How does a small protein hold on to a surface that mixes greasy side chains, exposed backbone and charged groups? That is the problem posed by the GerMN domain-containing protein from Amycolatopsis antarctica. The site combines a largely hydrophobic strand, a loop rich in proline and glycine, and scattered arginines and acids, whose polar groups need new partners wherever a binder displaces water.

The target sequence, which may be one domain of the protein: MLLLAVCTGCGVGASEVIPGAPGPDVATEGTPLYFVRDGELAMVLRSSAGTDVATALAILPDGVSPDEAARGFTTEVSPSAAPIDLVQGPDGAATVSLAIAPDSLSPTAMHQIACTARTTVRLTGDGITTDPVRCPVR

The starting design, a 69-residue minibinder: SLENIKRIKYIDSNGKESELEFDKNNIDKIYLIPYYPDTGLPAYMDINDPGFSEEFKEEVKSIVKKELQ

Structure prediction before any mutation:
């Protein structure tokens, strides 16, 4: 029996392991921003998002950078949702406050927010509060 | 196009594994893809992010240029 490992493109063989400068601390401790790439949720790490979920949520409505857009990242979170704040809800679940009614968001935008919050959240804005939203990939 | 996207393995001086992703036709745009275990999904960080030292950025750019020669 010969199971040939099909090396598509010889990935490992196309590069060498090079000892270099220390990697960035933020890449291992940072809070991801959830955007969309190829129709799926995709994580972007930025040093400006820090390690605090509240900071990441505050930046999320700024959208993708030009470089990220060129690499196929998009967002469905409207800039008009800013400011986005993490607040404590009365039922013990975290609540995310938006500047717009949360029912104006697409399901994908709601997921981007919940995933960036790293916990199940209710979304609230313009007098409307949702049922809890879970990140579908956590 | 995805045909132009290349990924190579990178191990930093601390032994941390990641990948570098770049477009063969636009080597100014390189992404670091660290292991991010809580989702099992790749995370993408632009190598020009100010969280990287200039030494690290220059090392990565040198590696990518070698891959394209």
């Amino acid at each position: 029996m010969l199971l040939l490992a099909v090396c598509t493109g010889c990935g490992v063989g196309a590069s060498e392991v090079i000892p270099g400068a220390p990697g960035p601390d933020v890449a291992t401790e940072g809070t991801p921003l959830y955007f969309v790439r190829d129709g799926e949720l995709a994580m972007v790490l930025r040093s400006s998002a820090g390690t605090d979920v509240a900071t990441a949520l505050a930046i999320l409505p700024d959208g993708v950078s030009p470089d990220e857009a060129a690499r196929g990242f998009t967002t469905e979170v409207s800039p008009s949702a800013a400011p986005i704040d993490l607040v404590q809800g009365p039922d013990g679940a975290a609540t995310v406050s938006l500047a717009i009614a949360p029912d104006s968001l697409s399901p994908t935008a709601m997921h981007q927010i919940a995933c960036t919050a790293r916990t199940t959240v209710r979304l609230t804005g313009d007098g409307i509060t949702t049922d809890p939203v879970r990140c579908p990939v956590r | 196009s995805l045909e132009n996207i290349k990924r190579i393995k990178y191990i930093d001086s601390n032994g941390k594994e990641s990948e570098l992703e770049f477009d063969k036709n636009n080597i100014d745009k390189i992404y670091l893809i660290p292991y991010y275990p809580d989702t099992g999904l790749p995370a993408y960080m632009d190598i020009n992010d100010p969280g990287f030292s200039e030494e690290f950025k220059e090392e990565v750019k040198s590696i990518v240029k070698k891959e394209l020669q």

All structures and outcomes here are computed, with effects on binding inferred from scores for the predicted interfaces. Each candidate is built from and compared with the template, the best design so far.

Problem: What happens with A43I in the binder's fourth strand and E67Y in its helix?

Solution: The candidate is far inferior by the score, and the binder cannot be placed reliably. Binder A43 nestles against target M43 and L45, while binder E67 has no lasting contact. A branched isoleucine may crowd the alanine's space, though the two mutations cannot be separated.

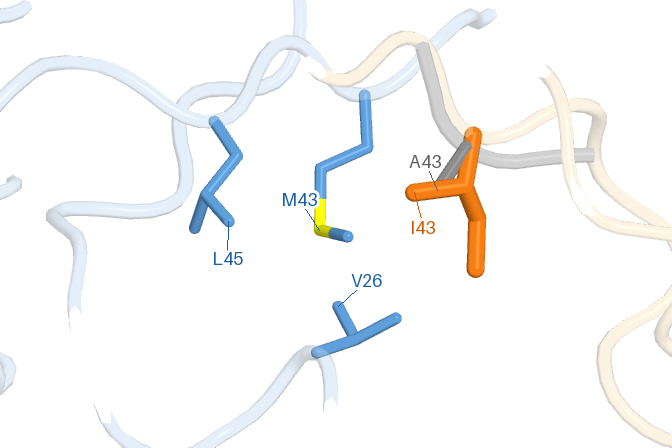
Binder A43I near target V26, M43 and L45, with the old side chain gray, the new one orange and target residues blue. These views use one predicted model apiece and draw its polar contacts as dashes; the discussion ignores those that don't recur across predictions.

Problem: How do L41V, in the binder loop before that strand, and Y44H, within the strand, fare?

Solution: By the score they are inferior, and the binding position becomes uncertain. Binder L41 touches target V137. Binder Y44 lies against target R37 and F73, hydrogen bonds to R37, and pairs its backbone with M43 and L45. Both replacements are smaller and may cover these surfaces less well.

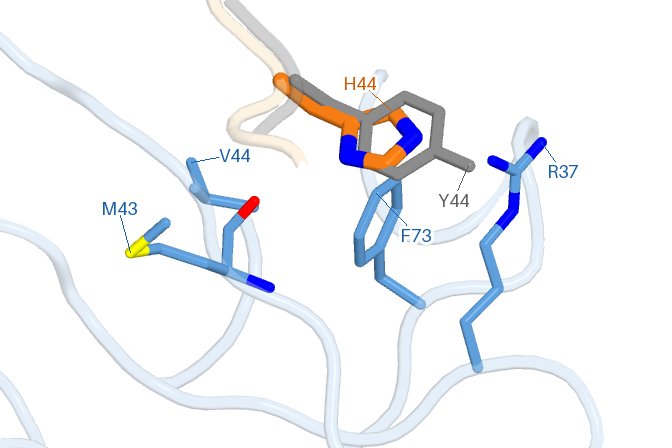
Binder Y44H with target R37, M43, V44 and F73.

Problem: What about Y44M together with T39K in the preceding loop?

Solution: This pair is far inferior by the score and yields no dependable complex. Methionine lacks the ring and hydroxyl that tyrosine offers target R37 and F73. Binder T39 only grazes the target, but a lysine there would bring positive charge near target R138. Either mutation could be responsible.

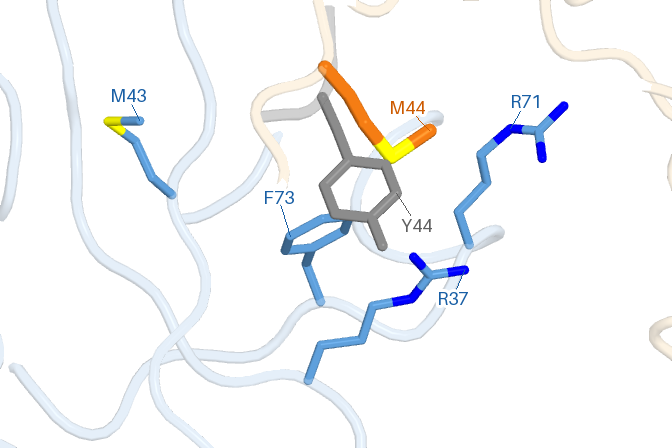
Binder Y44M with target R37, M43, R71 and F73.

Problem: What does P42V do alone, at the entrance to the fourth strand?

Solution: It makes a far inferior candidate by the score, with no trustworthy placement. Binder P42 merely brushes target M43, so contacts do not explain the drop. Proline restricts the backbone and may help set the strand's direction.

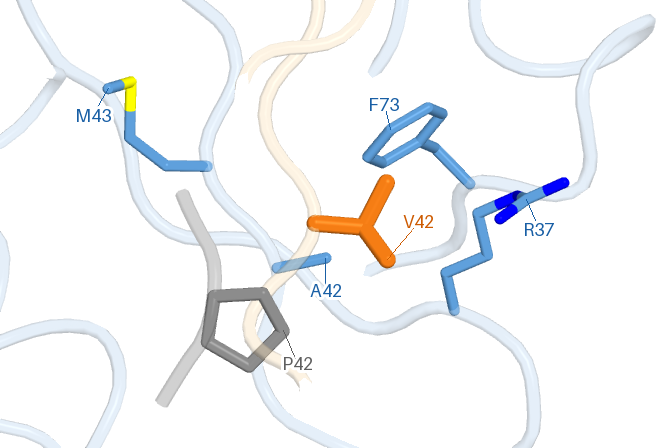
Binder P42V with target R37, A42, M43 and F73.

Problem: How does the binder respond to I8R in its first strand and F56P in its helix?

Solution: The result is far inferior by the score, and docking is unresolved. Binder F56 rests on target A21 and G23, whereas I8 has no regular partner. Proline removes the aromatic surface and tends to break helices, while arginine could disturb the binder's own hydrophobic packing.

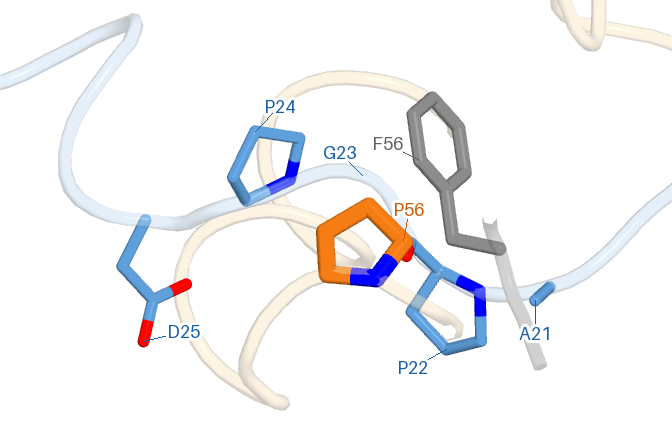
Binder F56P, laid onto the template's pose, with target residues A21 through D25.

Problem: What follows from F52P, in the loop before the helix, and K66L, in the helix?

Solution: The score marks them as far inferior, and no convincing arrangement emerges. Binder F52 meets target P24, a familiar pairing of an aromatic ring with proline. Losing it is a plausible cause, although K66L, at a position without steady contact, could contribute.

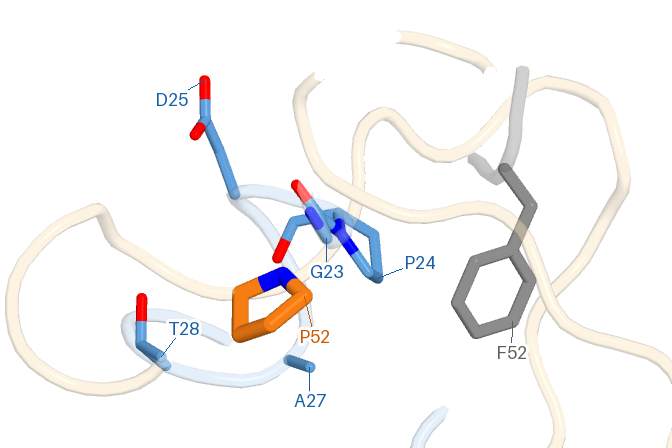
Binder F52P, laid onto the template's pose, with target G23, P24, D25, A27 and T28.

Problem: What do the neighboring loop mutations T39S and G40E bring?

Solution: This candidate is superior by the score and becomes the template. Where binder T39 only skimmed the surface, S39 sits against target M43 and hydrogen bonds to the backbone of R138. Binder E40 reaches R138, which glycine did not, and its negative charge may suit that arginine. Elsewhere, binder D12 meets target P22, and binder Y31 bonds to the backbone of target E68. The credit belongs to the pair.

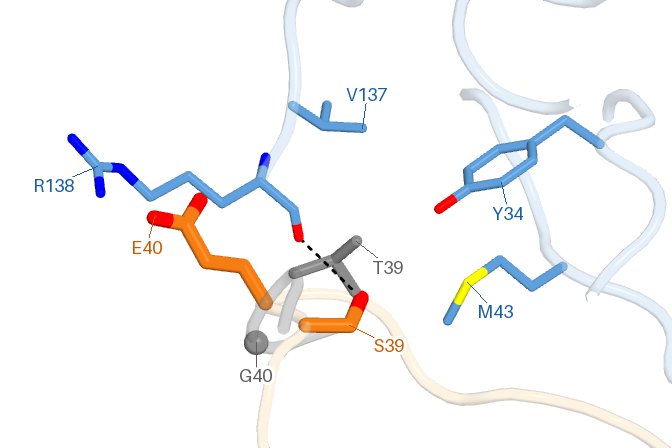
Binder T39S and G40E with target Y34, M43, V137 and R138.

Problem: What if that new serine becomes asparagine, S39N?

Solution: Asparagine is far inferior by the score. It loses the serine's contacts with target M43 and R138, and binder Y31, P34 and Y36 lose interactions too. Since threonine also engaged only lightly, the position may favor a very small polar side chain.

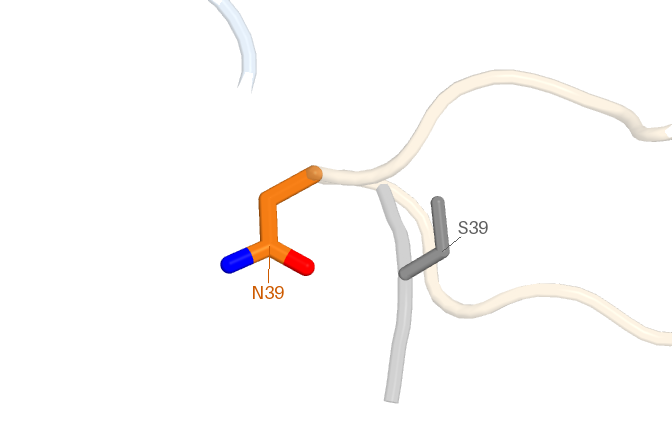
Binder S39N, with the old binder laid onto the new pose and no target residue close enough to draw.

Problem: How do D49R and P50A, in the loop after the fourth strand, compare with the template?

Solution: They are far inferior by the score, leaving the binder without a reliable position. Binder D49 hydrogen bonds to target S47, including its backbone, while P50 hardly reaches it. Arginine replaces a short hydrogen bond acceptor with a long donor, and losing proline may loosen the loop.

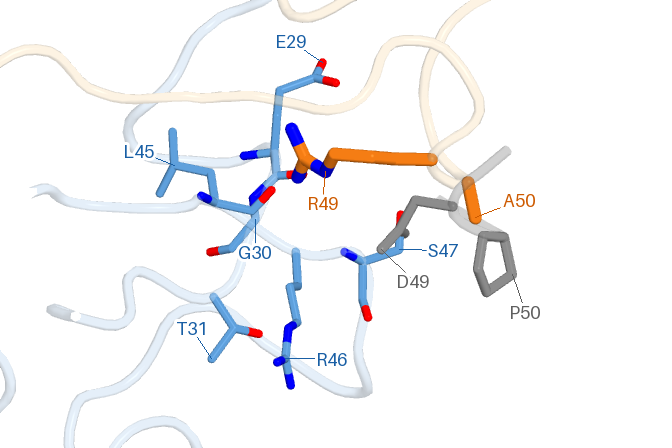
Binder D49R and P50A with target E29, G30, T31, L45, R46 and S47.

Problem: What comes of combining A43E in the strand with P50L in that loop?

Solution: The combination is far inferior by the score, with no credible docking. Glutamate puts a charge where alanine met hydrophobic target M43 and L45. Both replacements for A43 are consistent with a need for something small, but each came with a second mutation.

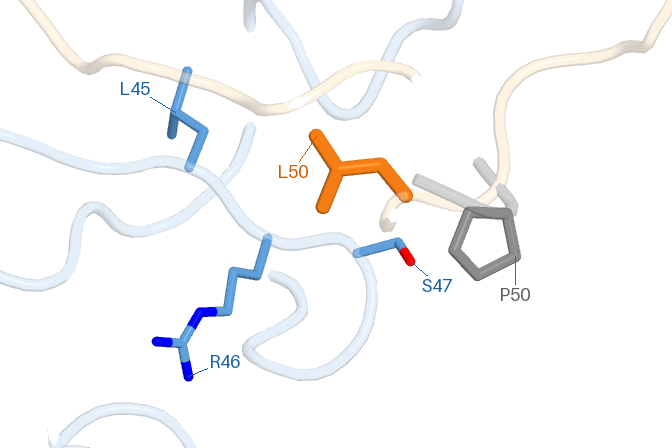
Binder P50L, laid onto the template's pose, with target L45, R46 and S47.

Problem: What is the effect of Y36S, in the loop after the third strand?

Solution: Serine is inferior by the score, and the binder shifts. Binder Y36 lies against target P32 and M43 and hydrogen bonds to the backbone of G30. Serine keeps a hydroxyl but apparently lacks the reach. New contacts, including binder L41 with target Y34, come alongside losses at binder D12, Y31 and P34.

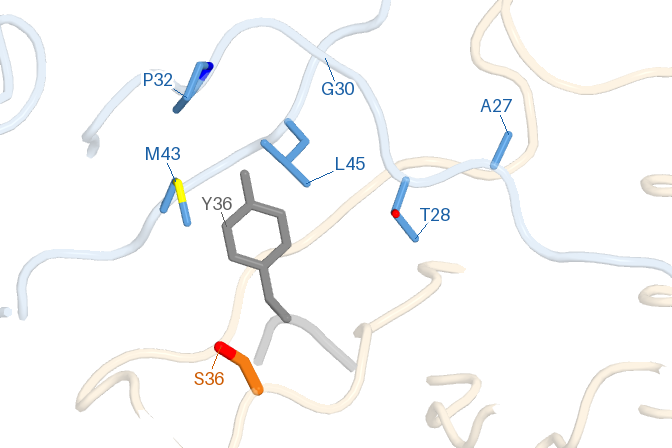
Binder Y36S with target A27, T28, G30, P32, M43 and L45.

Problem: How do two tyrosines fare, P42Y just before the fourth strand and M45Y within it?

Solution: By the score this candidate is far inferior, and its placement is doubtful. Binder M45 fits against target V26, A27 and L45, where a rigid ring may adapt less well than flexible methionine. However, the candidate also gives up the proline beside target M43, whose replacement by valine was costly alone.

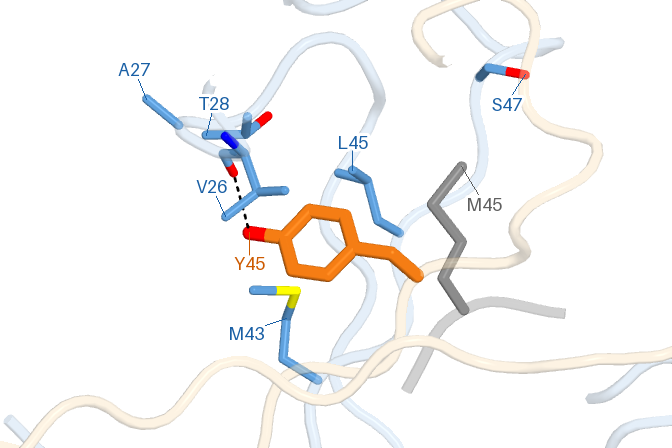
Binder M45Y with target V26, A27, T28, M43, L45 and S47.

Problem: What does K29H do in the loop before the third strand?

Solution: Histidine is superior by the score and joins the template. It keeps lysine's contact with target D67 and the backbone hydrogen bond to target R71. The salt bridge to D67 disappears, as does binder Y31's bond to target E68, so the contacts offer no clear explanation. The compact ring may simply fit better.

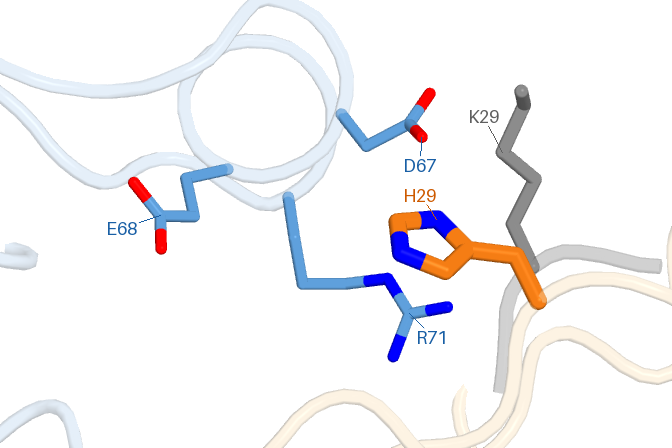
Binder K29H with target D67, E68 and R71.

Problem: What happens when the helix takes F56L and E59A?

Solution: The pair is inferior by the score. Binder F56 has no persistent contact in this template, and leucine gains one with target P24. Alanine, however, loses E59's hydrogen bond to the backbone of target A21, which may outweigh that gain.

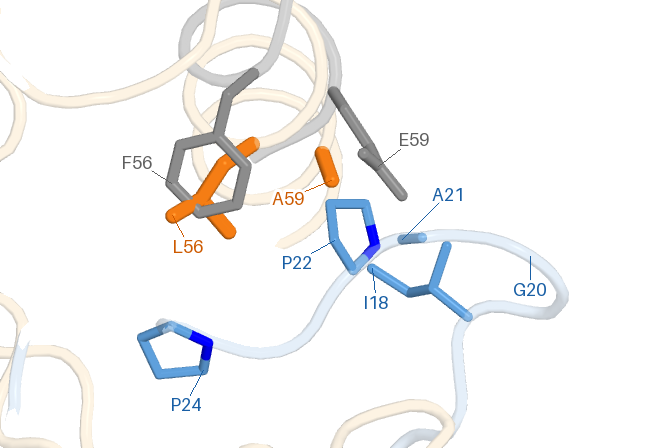
Binder F56L and E59A with target I18, G20, A21, P22 and P24.

Problem: How does D49E, which lengthens a loop acid by one carbon, turn out?

Solution: It is far inferior by the score. Aspartate sits against target R46 and S47 and hydrogen bonds to the latter, while glutamate scarcely engages either. Binder A43 also loses target M43, although some contacts form elsewhere. With the charge unchanged, geometry is the likely issue.

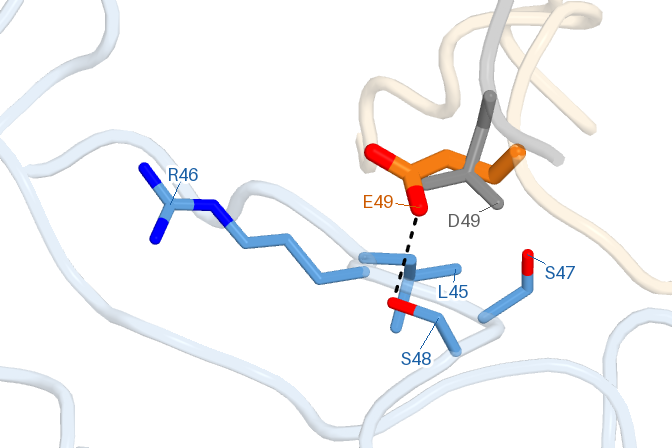
Binder D49E with target L45, R46, S47 and S48.

Problem: What about L41I before the fourth strand and E54K in the helix?

Solution: Superior by the score, this candidate carries both mutations into the template. Binder L41 already touches target L41, M43 and V137, and isoleucine extends that patch to Y34 and A42. Binder P42 gains a backbone hydrogen bond with target M43, and binder Y44 settles against target R37, while binder Y36 and M45 lose some packing. Position 54 has no steady contact before or after. Isoleucine's shape is therefore a plausible explanation, but it is untested alone.

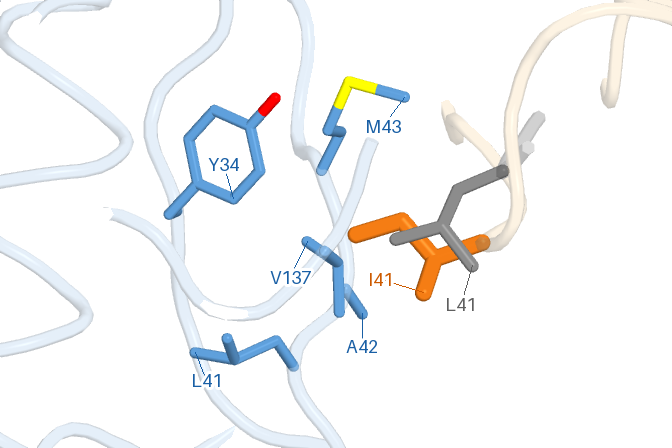
Binder L41I with target Y34, L41, A42, M43 and V137.

Problem: How do I5L in the first strand and E21D in the second fare?

Solution: Together they are far inferior by the score. Binder I5 leans on target R71, and binder E21 forms salt bridges with target R37 and R71. Their replacements make only glancing contact, and binder P42 loses its backbone bond. Aspartate may be too short to span the arginines, though leucine's shape could also matter.

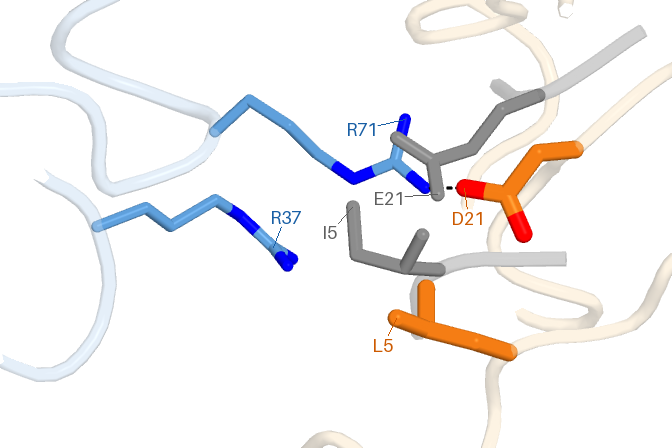
Binder E21D and I5L with target R37 and R71.

The best design carries K29H, T39S, G40E, L41I and E54K. It is far superior to the start by the score, and its interface is predicted with confidence.

Its sequence: SLENIKRIKYIDSNGKESELEFDKNNIDHIYLIPYYPDSEIPAYMDINDPGFSKEFKEEVKSIVKKELQ

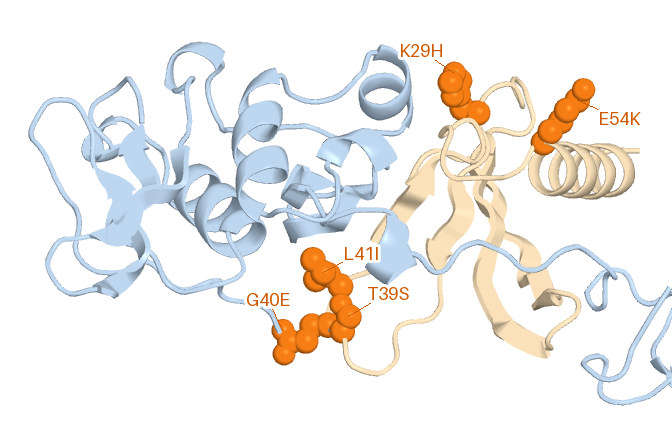
The final complex, with the target pale blue, the binder pale orange and side chains that differ from the start as orange spheres.

The predictions favor a binder whose backbone pairs with the target strand at M43 and L45. Around that pairing, the preferred binder residues are a branched hydrophobic isoleucine at 41, proline at 42, a small alanine at 43, tyrosine at 44 and flexible methionine at 45, though most of this evidence comes from paired mutations.

At the edges, the predictions reward side chains of the right length. They favor a short aspartate at binder 49 for target S47, a longer glutamate at 21 for target R37 and R71, serine and glutamate at 39 and 40 near target R138, and histidine at 29 beside target D67. The higher-scoring designs also keep aromatic residues at binder 36, 52 and 56, and glutamate at 59. The changes to avoid, as modelled, are bulk or charge at 43, replacing P42 or Y44, new prolines in or near the helix, and seemingly mild swaps that alter a polar group's reach.